The binder, an antibody Fv, covers a mixed surface on a DinB-like domain-containing protein from Chloroflexota: an acidic loop ending in a tryptophan, a second loop rich in threonine, and neighbouring helices bearing both nonpolar and charged side chains. All structures here are models, and every effect on binding is predicted from their scores rather than measured.

Target sequence: MATAAEMRQQLAANRAAFKEALSALGGKWEQAAPDDEWTPRKVAEHAIGADVLFSTRCLEAMQSKPSEWERKPLENLDTALATLDAATAIADRAYRYVEDHDLLKMGNPVTDTYPKNVGGILQNAIDHLAEHTATLKKRA

Starting design: VH: EVKLVESGGDLVKPGGSLKLSCAASGFTFSDYWMSWVRQTPDKRLEWVATISESGDLKYYPDSVKGRFTISRDNAKNTLYLQIDSLKSEDTAIYFCARLASAGLFRYWGQGTSVTVSS VL: DIVMTQSPATLSVTPGDRVSLSCRASQTTEFIVHWYQQKSHESPRLLIKFVSELASGIPSRFSGSGSGSDFTLSINSVEPEDVGVYYCQNYGFYAVTFGGGTKLEIK

Structure prediction before any mutation:
């Protein structure tokens, strides 16, 4: 079982990889996607919003006050990068004090596909960033 | 033209096992996530399994976890669902569906019927 | 998991009526809600994607709206061919959840 420190490190690495993939898009921000797939803009709006949601769920499970967050349209890549930086600050506050004994605290990872505890919230956050990083790389 | 054709539905006894197949054509099968969605006799739709392009990631709701196994053979353009320890509540029409990255299903097969009865 | 509750269970209408079908999520979603129509003996058909975006090939009398936990499918002038069951669907974090459906029928 991964430690809280290992999970925090993996989440930070996945967020950095997502930021790299996002930055590499350049002029492809609203490039049409095949079929019913998301454009890069939609992927970023979803992934960043979910990242904040997971941070909020972790804060709630740790009995801490969630940061205020207002979801806004990401009209261009510069806005998306700035919004990701803001989400990163929220995530840092949410996860910084999570230790191994906290991983089993009851929490809501949103779905039954993950354990209903802090560890499940962190694991979903890790996997979700990786998924959408891969999607952005397909768009680049 | 995208086409999904399910097969393997049958009448089975509780506790039995069954393997469903879905033949895919009209698209590059290995590029897409695939799902199974079932429809029970009361017309309720229930998602039961999803598999990633490579087959490395598999997801199930708690109701079927441990009993259902989704798999794929990309060389044969075929999706599978192994259903073990069948229960009466597994009685349903089982649809094969292509999952878009946005979490929607534009393409569905016609379904294959599974009935679990004593 | 998110539970999607649809109402009414059955809606009986006269052709030309304007109707609204409700779908409520058990918690605020990440705004990925889609709608499907299923006619008798057919597979579900995608109607609305991303809450409000009309799917390709769907008549403009259909529309979707909503936010947070409350979503609506509207048909601004029902036609006889619209008879069927309508399902909302949430997608989030690798899980798919359907509402229980609203049956639309003609008086």
């Amino acid at each position: 079982m991964a430690t809280a420190a290992e999970m925090r490190q993996q989440l930070a690495a996945n967020r950095a990889a997502f930021k790299e993939a996002l930055s590499a898009l350049g002029g492809k921000w609203e490039q049409a996607a095949p079929d019913d797939e998301w454009t890069p803009r939609k992927v970023a709006e979803h992934a960043i919003g979910a990242d904040v949601l997971f941070s909020t769920r972790c804060l709630e499970a740790m009995q801490s006050k969630p940061s205020e967050w207002e979801r806004k349209p990401l009209e261009n890549l510069d806005t998306a990068l700035a919004t990701l930086d803001a989400a990163t600050a929220i995530a840092d506050r949410a996860y910084r004090y999570v230790e191994d004994h906290d991983l089993l605290k009851m929490g809501n990872p949103v779905t039954d596909t993950y354990p209903k505890n802090v560890g499940g919230i962190l694991q979903n956050a890790i996997d979700h960033l990786a998924e959408h990083t891969a999607t952005l790389k397909k768009r680049a | 033209e995208v086409k999904l054709v399910e097969s393997g539905g049958d009448l089975v006894k509780p506790g039995g096992s069954l393997k469903l197949s879905c033949a895919a054509s009209g698209f590059t099968f290995s590029d897409y996530w695939m799902s199974w969605v079932r429809q029970t006799p009361d017309k309720r739709l229930e998602w039961v399994a999803t598999i990633s392009e490579s087959g490395d990631l598999k997801y199930y709701p708690d109701s079927v976890k441990g009993r259902f196994t989704i798999s794929r053979d990309n060389a044969k353009n075929t999706l599978y669902l192994q259903i073990d320890s069948l229960k009466s509540e597994d009685t349903a029409i089982y649809f094969c569906a292509r999952l878009a990255s946005a979490g929607l299903f534009r393409y569905w097969g016609q379904g294959t019927s599974v009935t679990v009865s004593s | 998991d998110i539970v999607m509750t649809q109402s009414p269970a059955t809606l009986s209408v006269t052709p030309g009526d304007r109707v609204s079908l409700s779908c409520r999520a058990s918690q605020t979603t990440e705004f990925i809600v889609h709608w499907y129509q299923q006619k008798s003996h057919e597979s579900p058909r995608l109607l609305i994607k991303f809450v409000s975006e009309l799917a390709s090939g769907i008549p403009s009398r259909f529309s979707g709206s909503g936010s947070g936990s409350d979503f609506t499918l509207s048909i601004n002038s029902v036609e006889p061919e619209d008879v069927g069951v309508y399902y909302c669907q949430n997608y989030g974090f690798y899980a798919v959840t359907f509402g229980g459906g609203t049956k639309l029928e003609i008086k």

Numbering runs sequentially along each chain. Binder residues are labelled heavy-chain or light-chain; the others belong to the target. Each step modifies the incumbent, the best design so far, and is compared with it.

## Step 1: Two aromatics and an arginine

Heavy-chain R98Y with light-chain F93M and Y94F scores far below the starting design. No reliable bound arrangement emerges, so only the old contacts can be read. Heavy-chain Arg98 pairs with Asp35, light-chain Phe93 rests against Ala50, Leu53, Phe54 and His128, and light-chain Tyr94 hydrogen-bonds to Glu131. Charge pairing, packing and a hydroxyl change at once, and their effects cannot be separated.

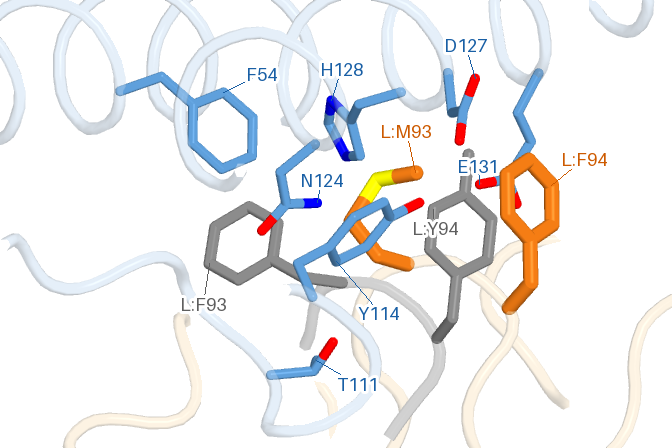
Light-chain F93M and Y94F near target Phe54, His128 and Glu131, with old side chains gray, new ones orange and target residues blue. Throughout, dashed lines are the polar contacts of just the one model drawn; the text goes by what most predictions agree on, which may be fewer bonds.

## Step 2: Tyrosines and a branched side chain

Heavy-chain Y59N and Y107F with light-chain I32L make a much poorer predicted binder, again without a dependable model of the complex. In the incumbent, heavy-chain Tyr59 leans on Thr113, heavy-chain Tyr107 grazes Asp35, and light-chain Ile32 meets Trp38 and His46. These modest contacts do not explain so large a fall.

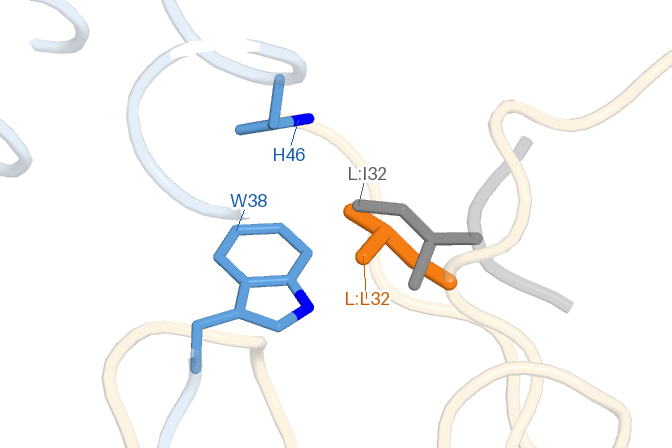
Light-chain I32L beside target Trp38 and His46.

## Step 3: Smaller side chains in both third loops

Heavy-chain L104V with light-chain Y94L scores above the incumbent and replaces it. Heavy-chain Val104 keeps the contact with Asp36. Light-chain Leu94 still lies against Asp127 and Glu131, but gives up Tyr114 and all of the tyrosine's hydrogen bonds.

Elsewhere, Asp35 exchanges its salt bridge with heavy-chain Arg98 for bridges with heavy-chain Arg106 and light-chain Lys49. The smaller side chains may let the Fv settle differently against the acidic loop, though neither is tested alone.

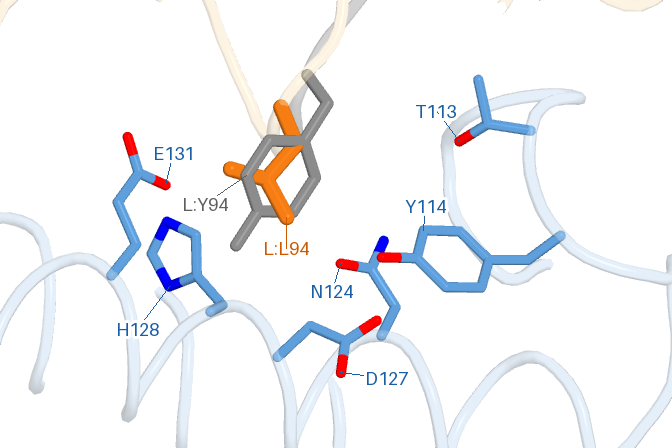
Light-chain Y94L among target Tyr114, Asp127 and Glu131.

## Step 4: Lysine to arginine

The light-chain pair F31N and K49R is inferior by the score. Light-chain position 31 makes no lasting target contact in either form. Light-chain Lys49 bridges Asp35 and Asp36, whereas arginine only skims the loop. Positive charge alone apparently does not ensure good pairing; the size and shape of the charged group may also matter.

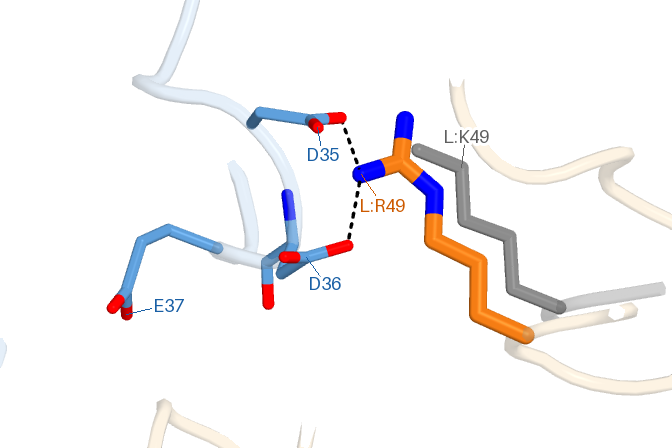
Light-chain K49R facing target Asp35, Asp36 and Glu37.

## Step 5: Along the threonine-rich loop

Light-chain L54S, G92L and A95T give a better predicted binder, and all are carried forward. Light-chain Leu92 reaches Val110, where glycine offered no side chain. Light-chain Thr95 retains alanine's packing on Thr111 and adds hydrogen bonds to Thr111 and Thr113, while light-chain position 54 stays clear of the target. Nearby, light-chain Tyr91 gains contact with Glu131. Matching nonpolar surface to valine and a hydroxyl to the threonines plausibly accounts for the gain.

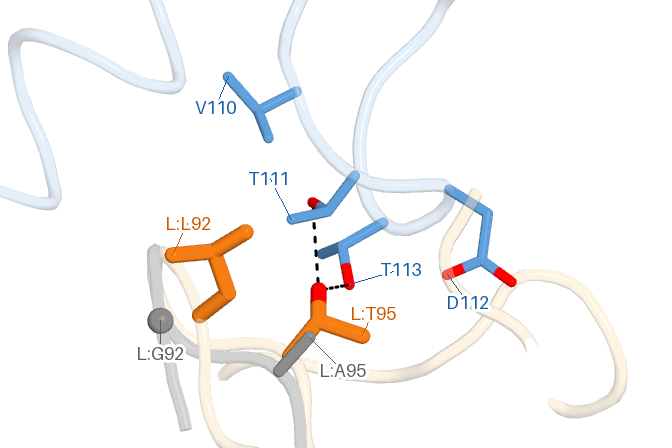
Light-chain A95T and G92L along target Val110 to Thr113.

## Step 6: Polar substitutions in the heavy-chain third loop

With heavy-chain S101D and A102S, the design scores below the incumbent. Heavy-chain Ser101 hydrogen-bonds with Asp36, Glu37 and Trp38, largely through backbone atoms. Aspartate keeps part of this network and forms a salt bridge with Arg139, but loses the Asp36 bond and puts negative charge beside Glu37.

Heavy-chain Ser102 still touches Trp38 and adds a bond to the Asp36 backbone. Repulsion, together with the lost packing of light-chain Tyr91 on Glu131, may outweigh these gains.

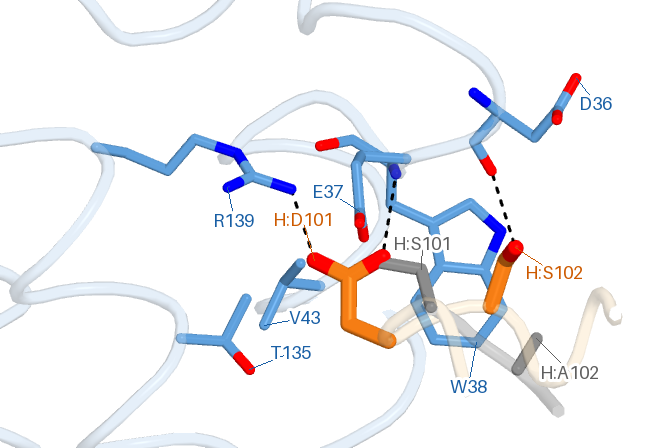
Heavy-chain S101D and A102S near target Asp36, Glu37, Trp38 and Arg139.

## Step 7: Histidine at heavy-chain 101

Heavy-chain S101H and R106K with light-chain E30I prove far inferior by the score, and the Fv cannot be placed with confidence. The substitutions enlarge the hydrogen-bonding serine, shorten the arginine that pairs with Asp36, and remove the salt bridge from light-chain Glu30 to Arg71. Any of these could contribute.

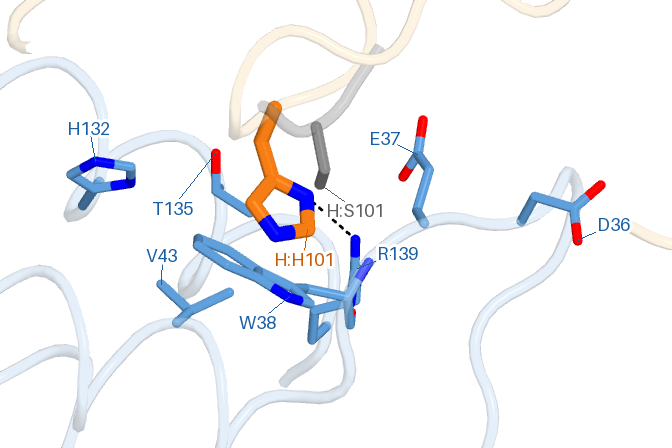
Heavy-chain S101H near target Asp36, Glu37 and Trp38.

## Step 8: Glycine, tyrosine and proline

Combining heavy-chain S101G and R106Y with light-chain T95P yields a much poorer predicted binder whose placement is uncertain. Glycine lacks serine's hydroxyl, tyrosine lacks arginine's charge, and proline cannot supply threonine's hydrogen bonds to Thr111 and Thr113. Polar attachments to both target loops are probably weakened together.

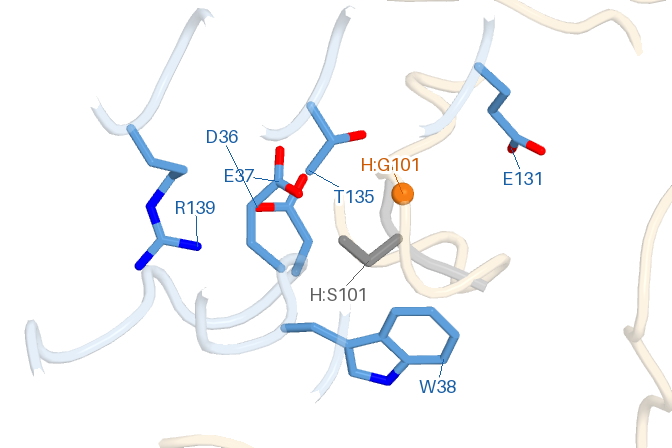
Heavy-chain S101G near target Asp36, Glu37 and Trp38.

## Step 9: Rings added and removed

Heavy-chain S101F and R106H with light-chain F93L score far below the incumbent, with no trustworthy complex to inspect. A bulky ring replaces the serine at the acidic loop, mostly neutral histidine is an unlikely partner for Asp36, and leucine offers less surface to the patch around Phe54. The loss cannot be assigned to one substitution.

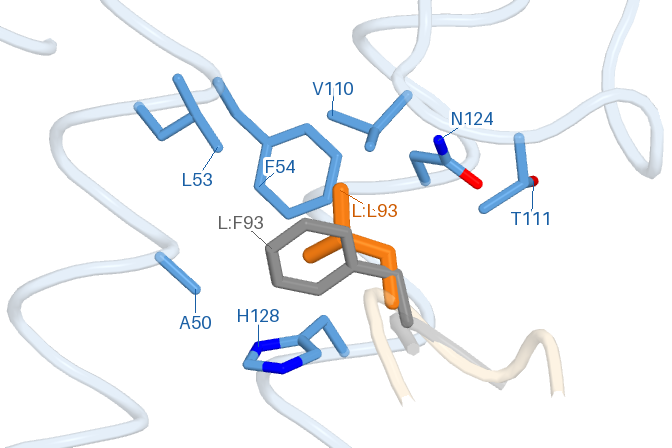
Light-chain F93L among target Ala50, Leu53, Phe54, Val110 and His128.

## Step 10: Resizing two nonpolar contacts

Light-chain I32V and L92F produce a poorer predicted binder. The shorter light-chain Val32 hardly reaches Trp38, while light-chain Phe92 lies on Val110 as leucine does. Contact thus thins at one site, and the added bulk finds no new partner at the other, which may explain the decline.

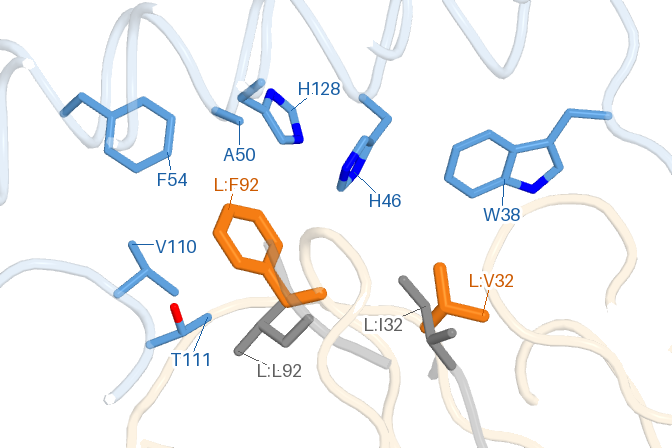
Light-chain L92F and I32V near target Val110 and Trp38.

## Step 11: Valine at light-chain 93

Heavy-chain D31E with light-chain F93V is inferior by the score. Heavy-chain position 31 loses its backbone hydrogen bond to Lys138. Light-chain Val93 keeps Phe54, Val110 and His128 and picks up Asn124, but no longer reaches Ala50, Leu53 or Thr111. The patch seems to suit a broad ring, although the lost bond may share responsibility.

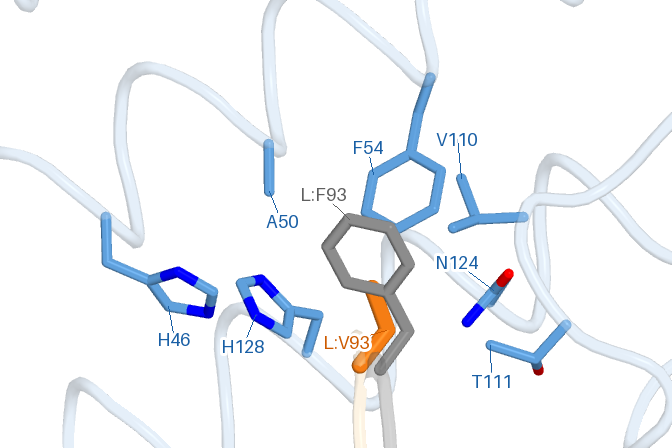
Light-chain F93V among target Ala50, Phe54, Val110, Asn124 and His128.

## Step 12: An amide and a carboxylate

Heavy-chain Y59Q with light-chain I32D is superior by the score and becomes the incumbent. Heavy-chain Tyr59, by now resting on Asp127, gives way to a glutamine that contacts Thr113 and hydrogen-bonds to Tyr114. Light-chain Asp32 trades packing on Trp38 for a hydrogen bond, presumably to the indole NH.

Heavy-chain Leu57 takes up contact with Asp127, and light-chain Leu94 gains Tyr114. The result suggests that the target's aromatic residues are useful polar partners as well as packing surfaces.

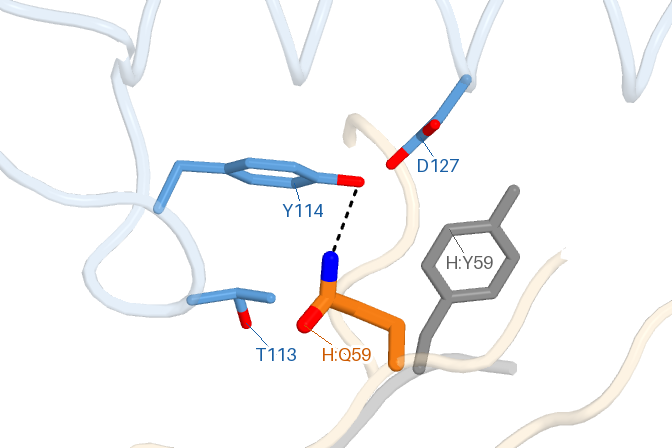
Heavy-chain Y59Q near target Thr113, Tyr114 and Asp127.

## Step 13: Aspartate with a light-chain isoleucine

Heavy-chain S101D with light-chain V96I scores far below the new incumbent and leaves the bound arrangement unresolved. Light-chain Val96 has no persistent target contact, so suspicion falls on the aspartate beside Glu37. An indirect effect of isoleucine on the loop's shape remains possible.

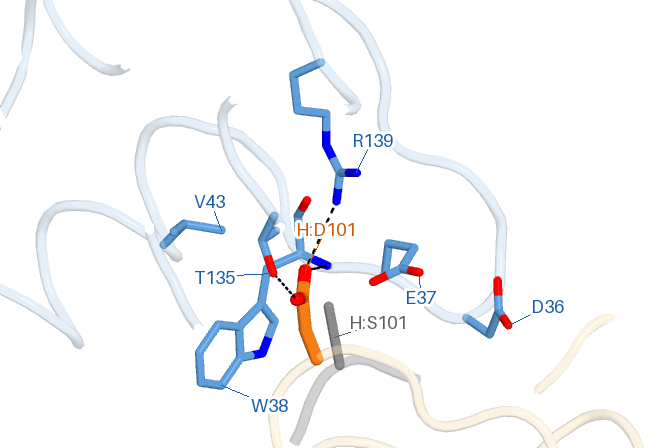
Heavy-chain S101D near target Glu37, Trp38 and Arg139.

## Step 14: Earlier substitutions combined

Heavy-chain S101D and A102S with light-chain K49R make a far poorer predicted binder. Heavy-chain Asp101 again pairs with Arg139 while crowding the like-charged Glu37, and heavy-chain Ser102 bonds to the Asp36 backbone. Light-chain Arg49 bridges Asp36 but holds Asp35 only by its backbone.

Heavy-chain Arg98 regains Asp35 as heavy-chain Arg106 loses it, and light-chain Leu94 leaves Tyr114. The new contacts apparently fail to offset the disturbance at the acidic loop.

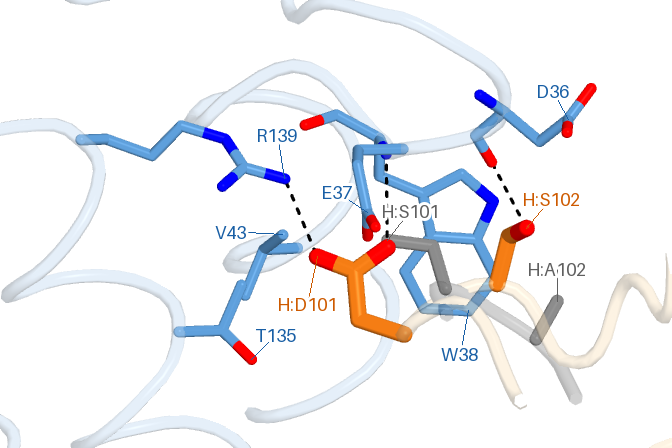
Heavy-chain S101D and A102S beside target Asp36, Glu37, Trp38 and Arg139.

## What the predictions favor

The best design is that of step 12, a far better predicted binder than the start, with a confidently modelled interface. It carries heavy-chain Y59Q and L104V and light-chain I32D, L54S, G92L, Y94L and A95T.

Final design: VH: EVKLVESGGDLVKPGGSLKLSCAASGFTFSDYWMSWVRQTPDKRLEWVATISESGDLKQYPDSVKGRFTISRDNAKNTLYLQIDSLKSEDTAIYFCARLASAGVFRYWGQGTSVTVSS VL: DIVMTQSPATLSVTPGDRVSLSCRASQTTEFDVHWYQQKSHESPRLLIKFVSESASGIPSRFSGSGSGSDFTLSINSVEPEDVGVYYCQNYLFLTVTFGGGTKLEIK

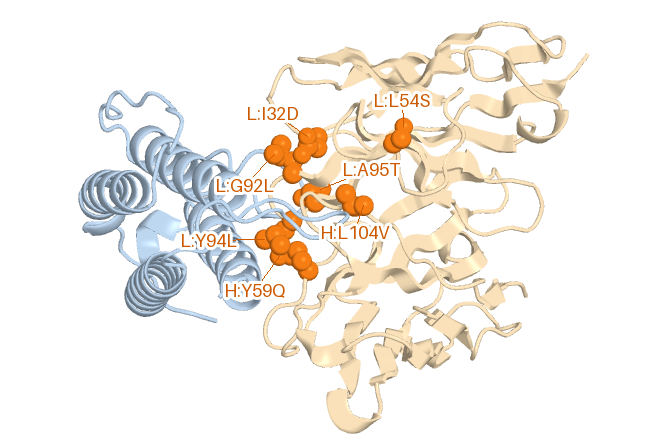
The final complex, with the target pale blue, the binder pale orange and side chains that differ from the start as orange spheres.

At the acidic loop, the predictions favor positive charges from heavy-chain Arg106 and light-chain Lys49 against Asp35 and Asp36, with a small, neutral hydrogen-bonding serine at heavy-chain 101. Trp38 suits packing from heavy-chain Ala102 and light-chain Phe50, plus a hydrogen-bond acceptor at light-chain 32.

On the helices, they favor the ring of light-chain Phe93 against Ala50, Leu53, Phe54 and His128, and an aliphatic light-chain Leu94 beside Asp127 and Glu131. The threonine-rich loop suits compact or flexible polar partners: light-chain Thr95 for Thr111 and Thr113, and heavy-chain Gln59 for Tyr114.

The changes to avoid are replacing heavy-chain Ser101, especially with an acid, altering heavy-chain Arg106 or light-chain Lys49, and giving up the ring at light-chain 93. Every design containing one of these scores below its incumbent, although each is tested only alongside other substitutions.